The target is a DUF222 domain-containing protein from an unclassified Mycobacterium, and the sequence shown may be a single domain of it.

Target sequence: MNVSQVSQVTQKLQVARNLVAQGWIAGGHVSLGTDGLRRYCARGALNKAFFGRATSQAEMTPDDELRLAQRLLAEAMHGSVLDGSDATAIRHAISTWNDSRAGRNPKAHVLAAFDMAIAECQRLEAHAE

Starting binder, a nanobody numbered sequentially along its chain: EVKLVESGGGLVQPGGSLRLSCAASGSISSFGSEGWYRQTPGKQRDLVADILDGGRTSYGDSVKGRFTISRDNTKNTVYLQMNSLKPEDTAVYYCYGLDDYDPLYWGQGTQVTVSS

Predicted structure:
Amino acid sequence: MNVSQVSQVTQKLQVARNLVAQGWIAGGHVSLGTDGLRRYCARGALNKAFFGRATSQAEMTPDDELRLAQRLLAEAMHGSVLDGSDATAIRHAISTWNDSRAGRNPKAHVLAAFDMAIAECQRLEAHAE
Amino acid sequence: EVKLVESGGGLVQPGGSLRLSCAASGSISSFGSEGWYRQTPGKQRDLVADILDGGRTSYGDSVKGRFTISRDNTKNTVYLQMNSLKPEDTAVYYCYGLDDYDPLYWGQGTQVTVSS
């Protein structure tokens, strides 16, 4: 991937992070909050950033940019290198991790995972030529 | 071009049961969220129940334990099973569907009246 493509992935991860910061959920891609704002899970926020909607059939055949974004986020969530060859497994890893955020501050855990993925994508951008 | 049609409302005695249906038709993509609000005259709409595309459900405090939301994806239909009905449940019940690309969709409403 060239530097322009990697830079787009960084930008999309930042957009998705901001959507989760606005409102986070578990157990679905998007919901309506009592304040009238949409709330997103991590996977739904990423789809919204890439496709303009949290639920999209296009995520089933991801291009190289979406595949990179999904892999970096899943690896940040799990704290380990993952087999990125199975895009379905990667999407499931994101959803499973997102939905298991029990405790006092689940949104903060998801935002930290996005921050780690963004930092790694920025490192890749710096080495792309 | 998505339309939501409610059915199953009516008059019922206290303690009785009703099952509301919300059928989606038209050119349908998956909703991320679907559910029911209700409204009594002069009041704002209150959340009754919702169901997310991952299957998570939520209920308003006044209906927990009495109402159950469920979904049949093969029929594009959401159901609200209402048991142990009380006079306070009397309202117009509206279904909704959230497609975050398009505006929020609302059904036309169905009247539920609980009276002895």
């Amino acid at each position: 991937m060239n530097v322009s493509q990697v830079s787009q992935v960084t930008q999309k991860l930042q957009v998705a992070r901001n959507l989760v910061a606005q409102g986070w959920i578990a157990g679905g891609h998007v919901s309506l909050g009592t304040d009238g704002l949409r709330r997103y899970c991590a996977r739904g926020a990423l789809n919204k950033a890439f496709f303009g909607r949290a639920t999209s059939q296009a995520e089933m055949t991801p291009d190289d940019e979406l595949r990179l974004a999904q892999r970096l986020l899943a690896e940040a969530m799990h704290g380990s290198v993952l087999d990125g060859s199975d895009a379905t497994a990667i999407r499931h890893a994101i959803s499973t991790w997102n939905d298991s955020r029990a405790g006092r501050n689940p949104k903060a855990h998801v935002l930290a995972a996005f921050d780690m993925a963004i930092a790694e994508c920025q490192r890749l951008e710096a080495h792309a030529e | 071009e998505v339309k939501l049609v409610e059915s199953g409302g009516g008059l019922v005695q206290p303690g009785g049961s009703l099952r509301l249906s919300c059928a989606a038709s038209g050119s349908i993509s998956s909703f991320g969220s679907e559910g029911w609000y209700r409204q009594t005259p002069g009041k704002q709409r209150d959340l009754v129940a919702d169901i997310l595309d991952g299957g998570r459900t939520s209920y308003g405090d006044s209906v927990k334990g009495r109402f159950t939301i469920s979904r049949d994806n093969t029929k594009n239909t959401v159901y609200l099973q209402m048991n142990s009905l009380k006079p306070e449940d009397t309202a117009v019940y509206y279904c909704y569907g959230l497609d975050d690309y398009d505006p929020l969709y609302w059904g036309q409403g169905t009247q539920v009246t609980v009276s002895s």

Structures and binding outcomes alike are computed here, not measured.

The first variant carries three mutations: G32I in CDR1, D53H in CDR2 and Y101D in CDR3. Its grip on the target is predicted to be far looser than that of the working design, which remains the starting binder. There, G32 makes only marginal contact with the target's V30 and T55. D53 lies against the target's G28 and H29 and hydrogen-bonds to both the backbone and the side chain of H29, while Y101 rests on the target's R53. The model finds no reliable placement for the variant, so its new contacts cannot be read. One likely factor is that D53H gives up a negative charge beside H29, but the three mutations are not separated.

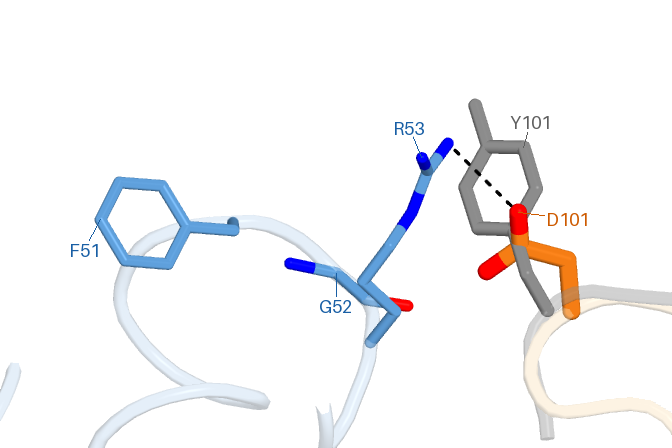
Y101D near the target's F51, G52 and R53, with the old side chain in gray, the new one in orange and the target's residues in blue. These views use one predicted model apiece and draw its polar contacts as dashes; some don't hold up in repeat predictions, and the text doesn't count them.

The next variant pairs two CDR3 mutations, L98I and P103I. Carrying them, the binder is predicted to be improved in binding relative to the working design, and it becomes the new working design. L98 packs against the target's V30, S31, L32 and R38; I98 keeps the first three and lets go of R38. P103 has no lasting contact, and I103 only grazes R38. Nearby, D100 exchanges its packing on V30 for a hydrogen bond to T55, Y101 gains a hydrogen bond to R53, and the backbone of D102 gains one to R38. Isoleucine presumably suits the nonpolar patch around V30 and L32, though the pair shares the credit.

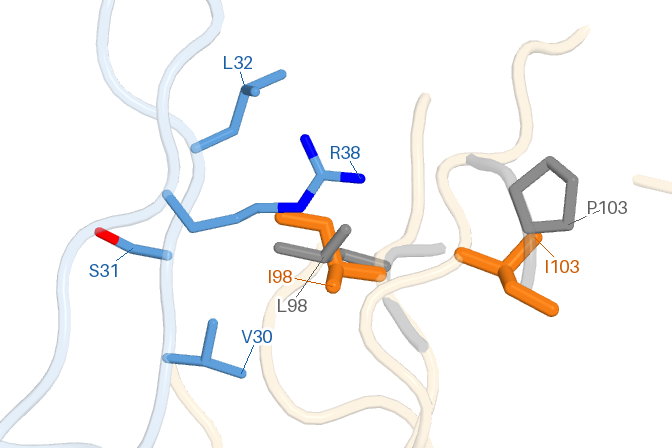
L98I and P103I beside the target's V30, S31, L32 and R38.

D102L and I103D, neighbors in CDR3, come together in the following variant. Affinity for the target is predicted to decrease greatly with the working design as reference, so neither mutation is kept. Before the change, D102 is busy: its backbone hydrogen-bonds to the target's R38, and its side chain hydrogen-bonds to Y40, forms a salt bridge with K48 and packs on both. I103 merely brushes R38. The variant has no dependable pose to compare. Leucine's side chain cannot hydrogen-bond, which probably costs the binder at position 102; the share owed to I103D is unknown.

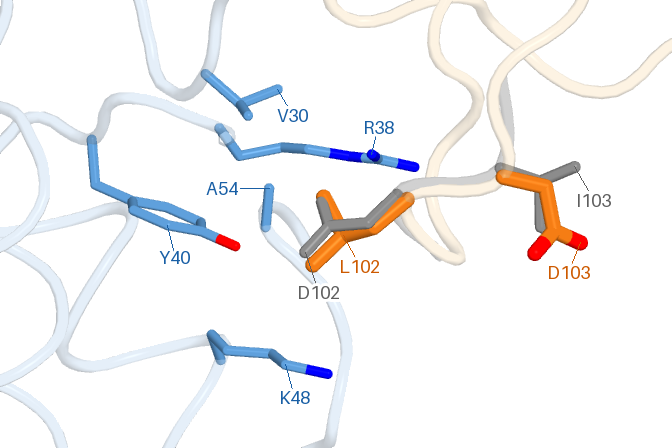
D102L and I103D near the target's V30, R38, Y40, K48 and A54.

I103L, in CDR3, is tried alone. With it in place, the binder is predicted to bind the target about as readily as before, and the working design keeps I103. Both side chains make the same slight contact with the target's R38. The binder's S33 picks up a hydrogen bond to the backbone of V30, with no clear benefit. The two residues are equally nonpolar and alike in size, which probably explains the small effect.

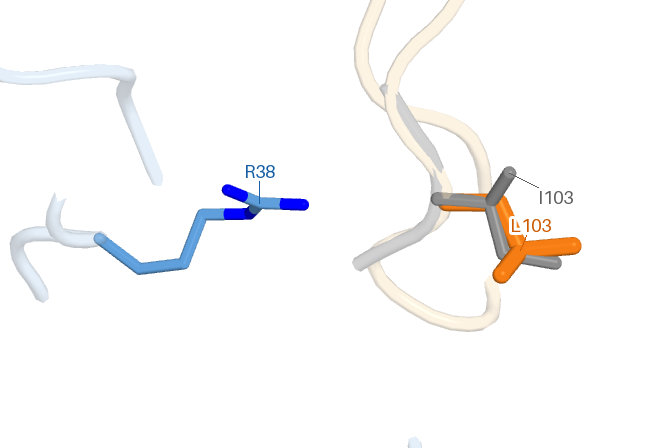
I103L beside the target's R38.

G54N places a side chain on a CDR2 glycine. The predicted verdict is strongly detrimental, and G54 stays. In the working design, G54 and the target's G27 are joined backbone to backbone by a hydrogen bond. N54 instead hydrogen-bonds to the backbone of G27 through its side chain, and also packs on that residue. The contacts are exchanged rather than lost, so they do not account for so large a drop. The added bulk may be poorly tolerated here.

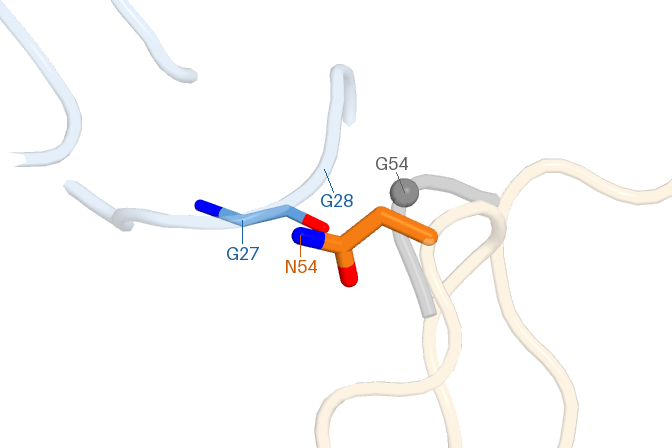
G54N facing the target's G27 and G28.

L104W enlarges a nonpolar side chain near the end of CDR3. This variant's grip on the target is predicted to be much looser than before, and the mutation is dropped. L104 packs on the target's L32, one nonpolar side chain against another. Tryptophan is also largely nonpolar but much bigger, so size is the likelier problem. The model gives no trustworthy pose that would show where the ring goes.

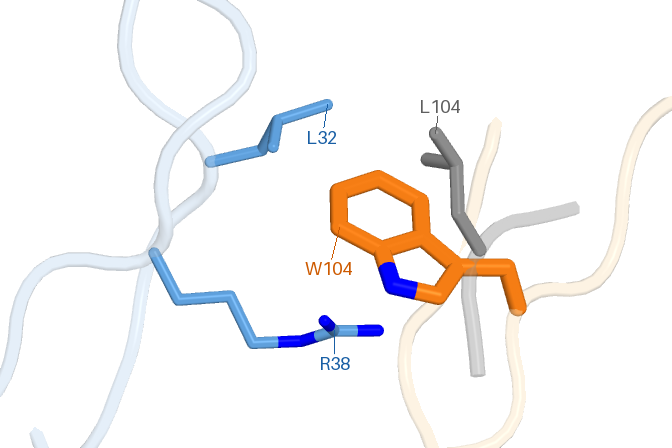
L104W near the target's L32 and R38.

S33V exchanges a small polar residue in CDR1 for a nonpolar one. Carrying it, the binder is predicted to be severely impaired in binding relative to the working design, which retains S33. The serine packs on the target's S31. Valine removes the hydroxyl and adds some bulk, and the loss of polarity may matter beside another serine. No reliable variant pose is available, and the one earlier contact does not explain the size of the loss.

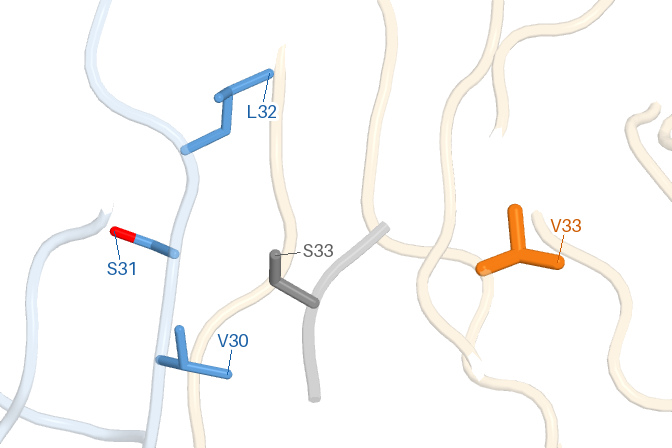
S33V, laid onto the working design's pose, near the target's V30, S31 and L32.

I98W and I103W put two tryptophans into CDR3 at once. Affinity for the target is predicted to decrease greatly with the working design as reference, and both isoleucines stay. I98 packs on the target's V30, S31 and L32, whereas I103 only skims R38. The new side chains cannot be placed with confidence. Their size is a plausible cause, but the variant does not show which tryptophan does the harm, or whether both do.

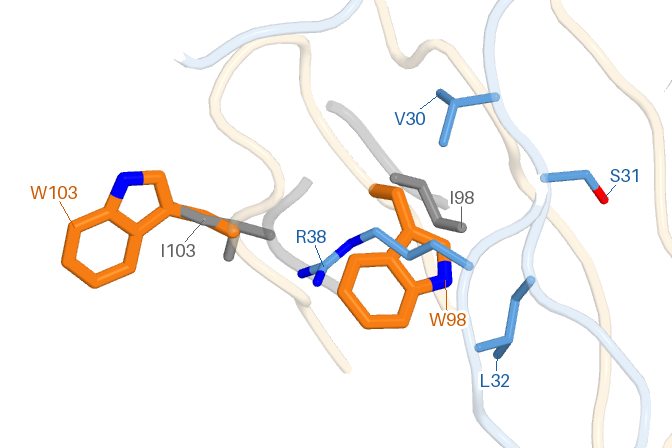
I98W and I103W beside the target's V30, S31, L32 and R38.

G32L gives CDR1 a large nonpolar side chain where it had none. With this mutation, the binder is predicted to bind the target more readily, and L32 joins the working design. G32 has only marginal contact with the target's V30 and T55; the new leucine packs on both. Around it, S33 gains a hydrogen bond to the backbone of V30, the backbone of D100 gains one to R53, and D102 forms a salt bridge with R38. In exchange, R56 loses its hydrogen bond to the backbone of A26, D100 loses its bond to T55, and D102 no longer packs on K48. The added nonpolar contact with V30 is the simplest explanation.

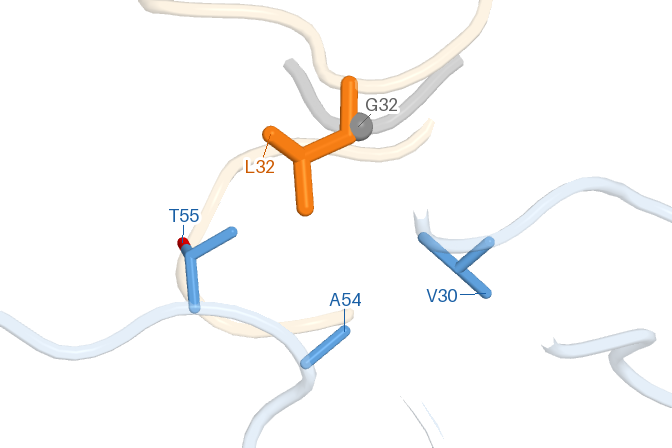
G32L near the target's V30, A54 and T55.

L32A in CDR1 and R56L in CDR2 are made together. The predicted verdict is strongly detrimental, and the working design stands. The binder's L32 packs on the target's V30 and T55, but A32 scarcely reaches them. R56 packs on A26 and G27, while L56 keeps only G27. Farther off, D100 loses both its salt bridge and its backbone hydrogen bond to R53, regaining a bond to T55. Alanine's smaller side chain probably contributes, but the effects of the two mutations cannot be told apart.

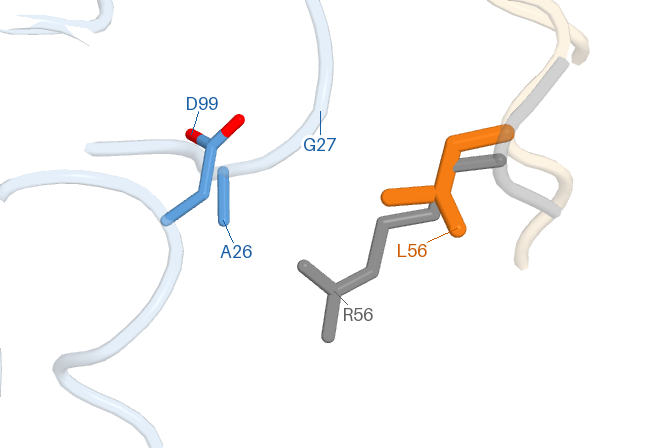
R56L near the target's A26, G27 and D99.

D53E lengthens an acidic side chain in CDR2. The variant's grip on the target is predicted to be tighter than before, and E53 is carried forward. Both acids hydrogen-bond to the backbone and the side chain of the target's H29. Elsewhere, D102 begins to pack on R53, while Y37 loses a hydrogen bond to the backbone of the target's L32. Glutamate keeps the negative charge with a longer reach, which may help, though the contacts alone do not clearly explain the gain.

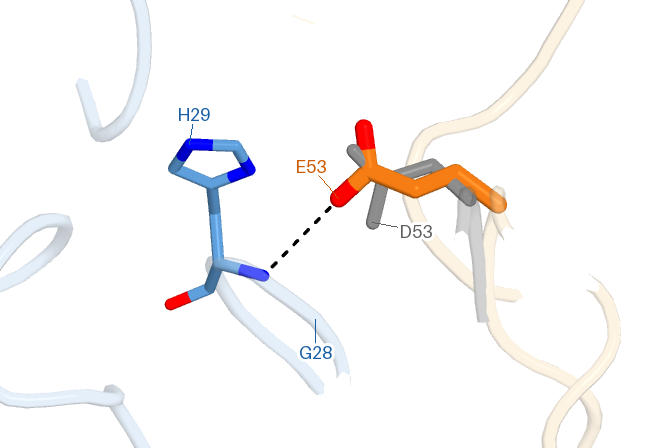
D53E beside the target's G28 and H29.

E34R in CDR1 is combined with D100E and D102T in CDR3. Carrying all three, the binder is predicted to be improved in binding relative to the working design, and all three are kept. Position 34 has no lasting target contact before or after. D100 holds the target's R53 by a salt bridge and a backbone hydrogen bond. E100 keeps the salt bridge, packs on R53, bonds backbone to backbone with A54 and hydrogen-bonds to T55 through its side chain. D102 gives up its salt bridge with K48, its hydrogen bond to Y40 and its packing on R53. T102 packs on V30, Y40 and K48 and hydrogen-bonds to K48, while its backbone still bonds to R38. Y101 also gains a hydrogen bond to R53. The richer contacts of E100 probably help, but the gain belongs to the set.

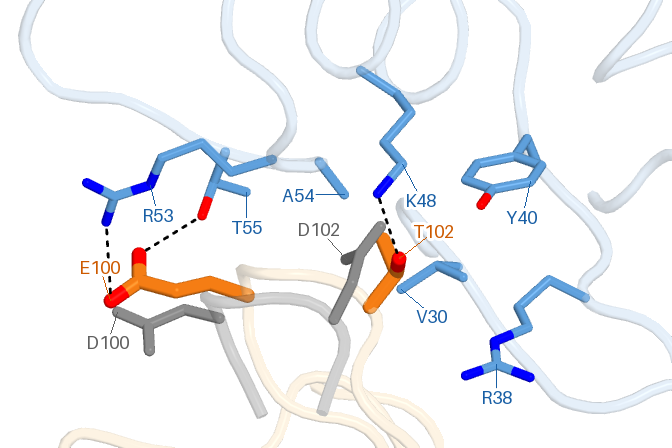
D100E and D102T among the target's V30, R38, Y40, K48, R53, A54 and T55.

Y96D replaces an aromatic residue at the start of CDR3 with a small acid. Affinity for the target is predicted to decrease greatly with the working design as reference, so Y96 remains. The tyrosine packs on the target's L32. Aspartate brings a charge and much less surface, a poor match for a nonpolar neighbor, and this probably underlies the loss. The variant's own pose is too uncertain to read.

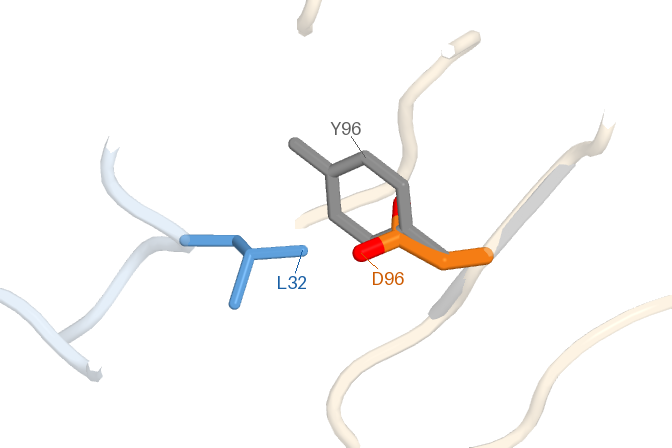
Y96D, laid onto the working design's pose, near the target's L32.

L32N in CDR1 is paired with I98L in CDR3. With both, the binder is predicted to bind the target less readily, and the working design is unchanged. N32 still packs on the target's V30 but loses T55. L98 keeps V30, S31 and L32 and adds R38. Meanwhile E53 loses its packing on H29 and its hydrogen bond to that residue's backbone, E100 loses its bond to T55, and Y37 gains packing on T34. Polar asparagine is probably a weaker partner for V30 than leucine, though I98L may also play a part.

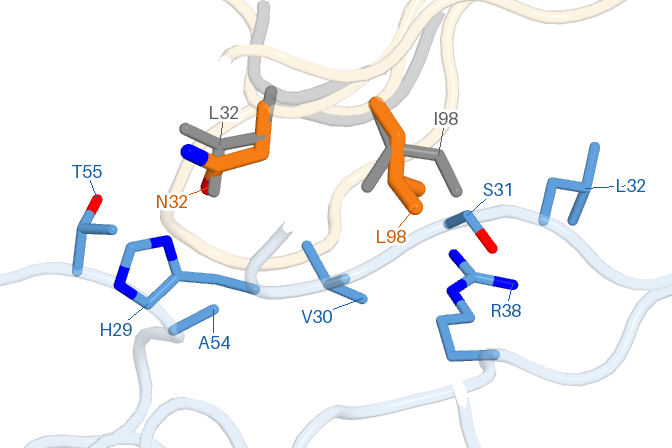
L32N and I98L among the target's H29, V30, S31, L32, R38, A54 and T55.

E53N and R56E alter the charges of two CDR2 residues. The predicted verdict is strongly detrimental, and both mutations are set aside. E53 packs on the target's H29 and hydrogen-bonds to its backbone and side chain; R56 packs on A26 and G27. Asparagine is polar but uncharged, so losing the acid beside H29 may be part of the cause. R56E reverses a charge at the same time, and without a dependable pose the two effects stay entangled.

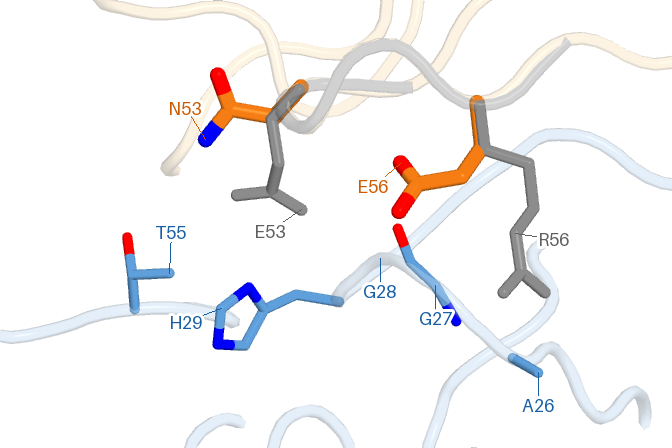
E53N and R56E, laid onto the working design's pose, near the target's A26, G27, G28, H29 and T55.

The best design overall is the one that carries G32L, E34R, D53E, L98I, D100E, D102T and P103I, with a large predicted improvement over the starting binder.

Final binder sequence: EVKLVESGGGLVQPGGSLRLSCAASGSISSFLSRGWYRQTPGKQRDLVADILEGGRTSYGDSVKGRFTISRDNTKNTVYLQMNSLKPEDTAVYYCYGIDEYTILYWGQGTQVTVSS

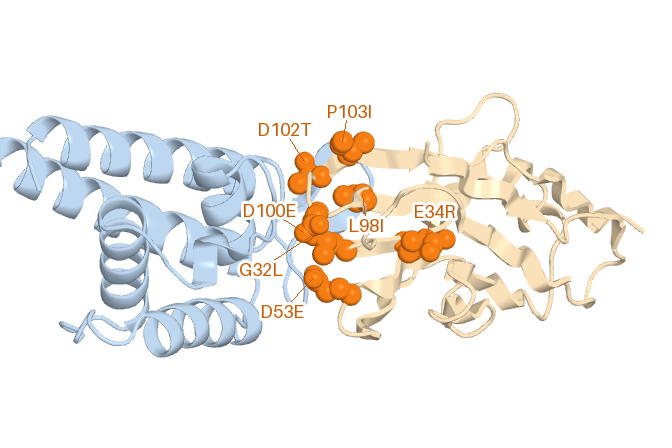
The whole final complex, with the target in pale blue, the binder in pale orange and the side chains that differ from the start as orange spheres.

For this target, the predictions favor a binder that sets nonpolar side chains against V30 and L32 and acids beside H29 and R53. At binder position 32, leucine is favored over glycine, and the losses with alanine and asparagine agree, though each came with a second mutation. Position 98 appears to want a mid-sized nonpolar residue; isoleucine has the best support, always in company with other changes. Y96 and L104 both pack on the target's L32, and the single mutations there argue against a small acid at 96 and a tryptophan at 104.

Position 53 favors an acid, with glutamate ahead of aspartate. Position 100 also suits an acid, which can pair with R53, and glutamate is part of the best set. Position 102 seems to need a side chain that can hydrogen-bond near K48: aspartate and threonine both serve, while leucine appears in a much weaker pair. G54 and S33 are best left alone, since the one replacement tried at each is predicted to be costly. R56 is also safer kept, although neither of its replacements was tested alone. Position 103 accepts isoleucine or leucine about equally. The main things to avoid are added bulk where the fit is close and the loss of an acid beside H29.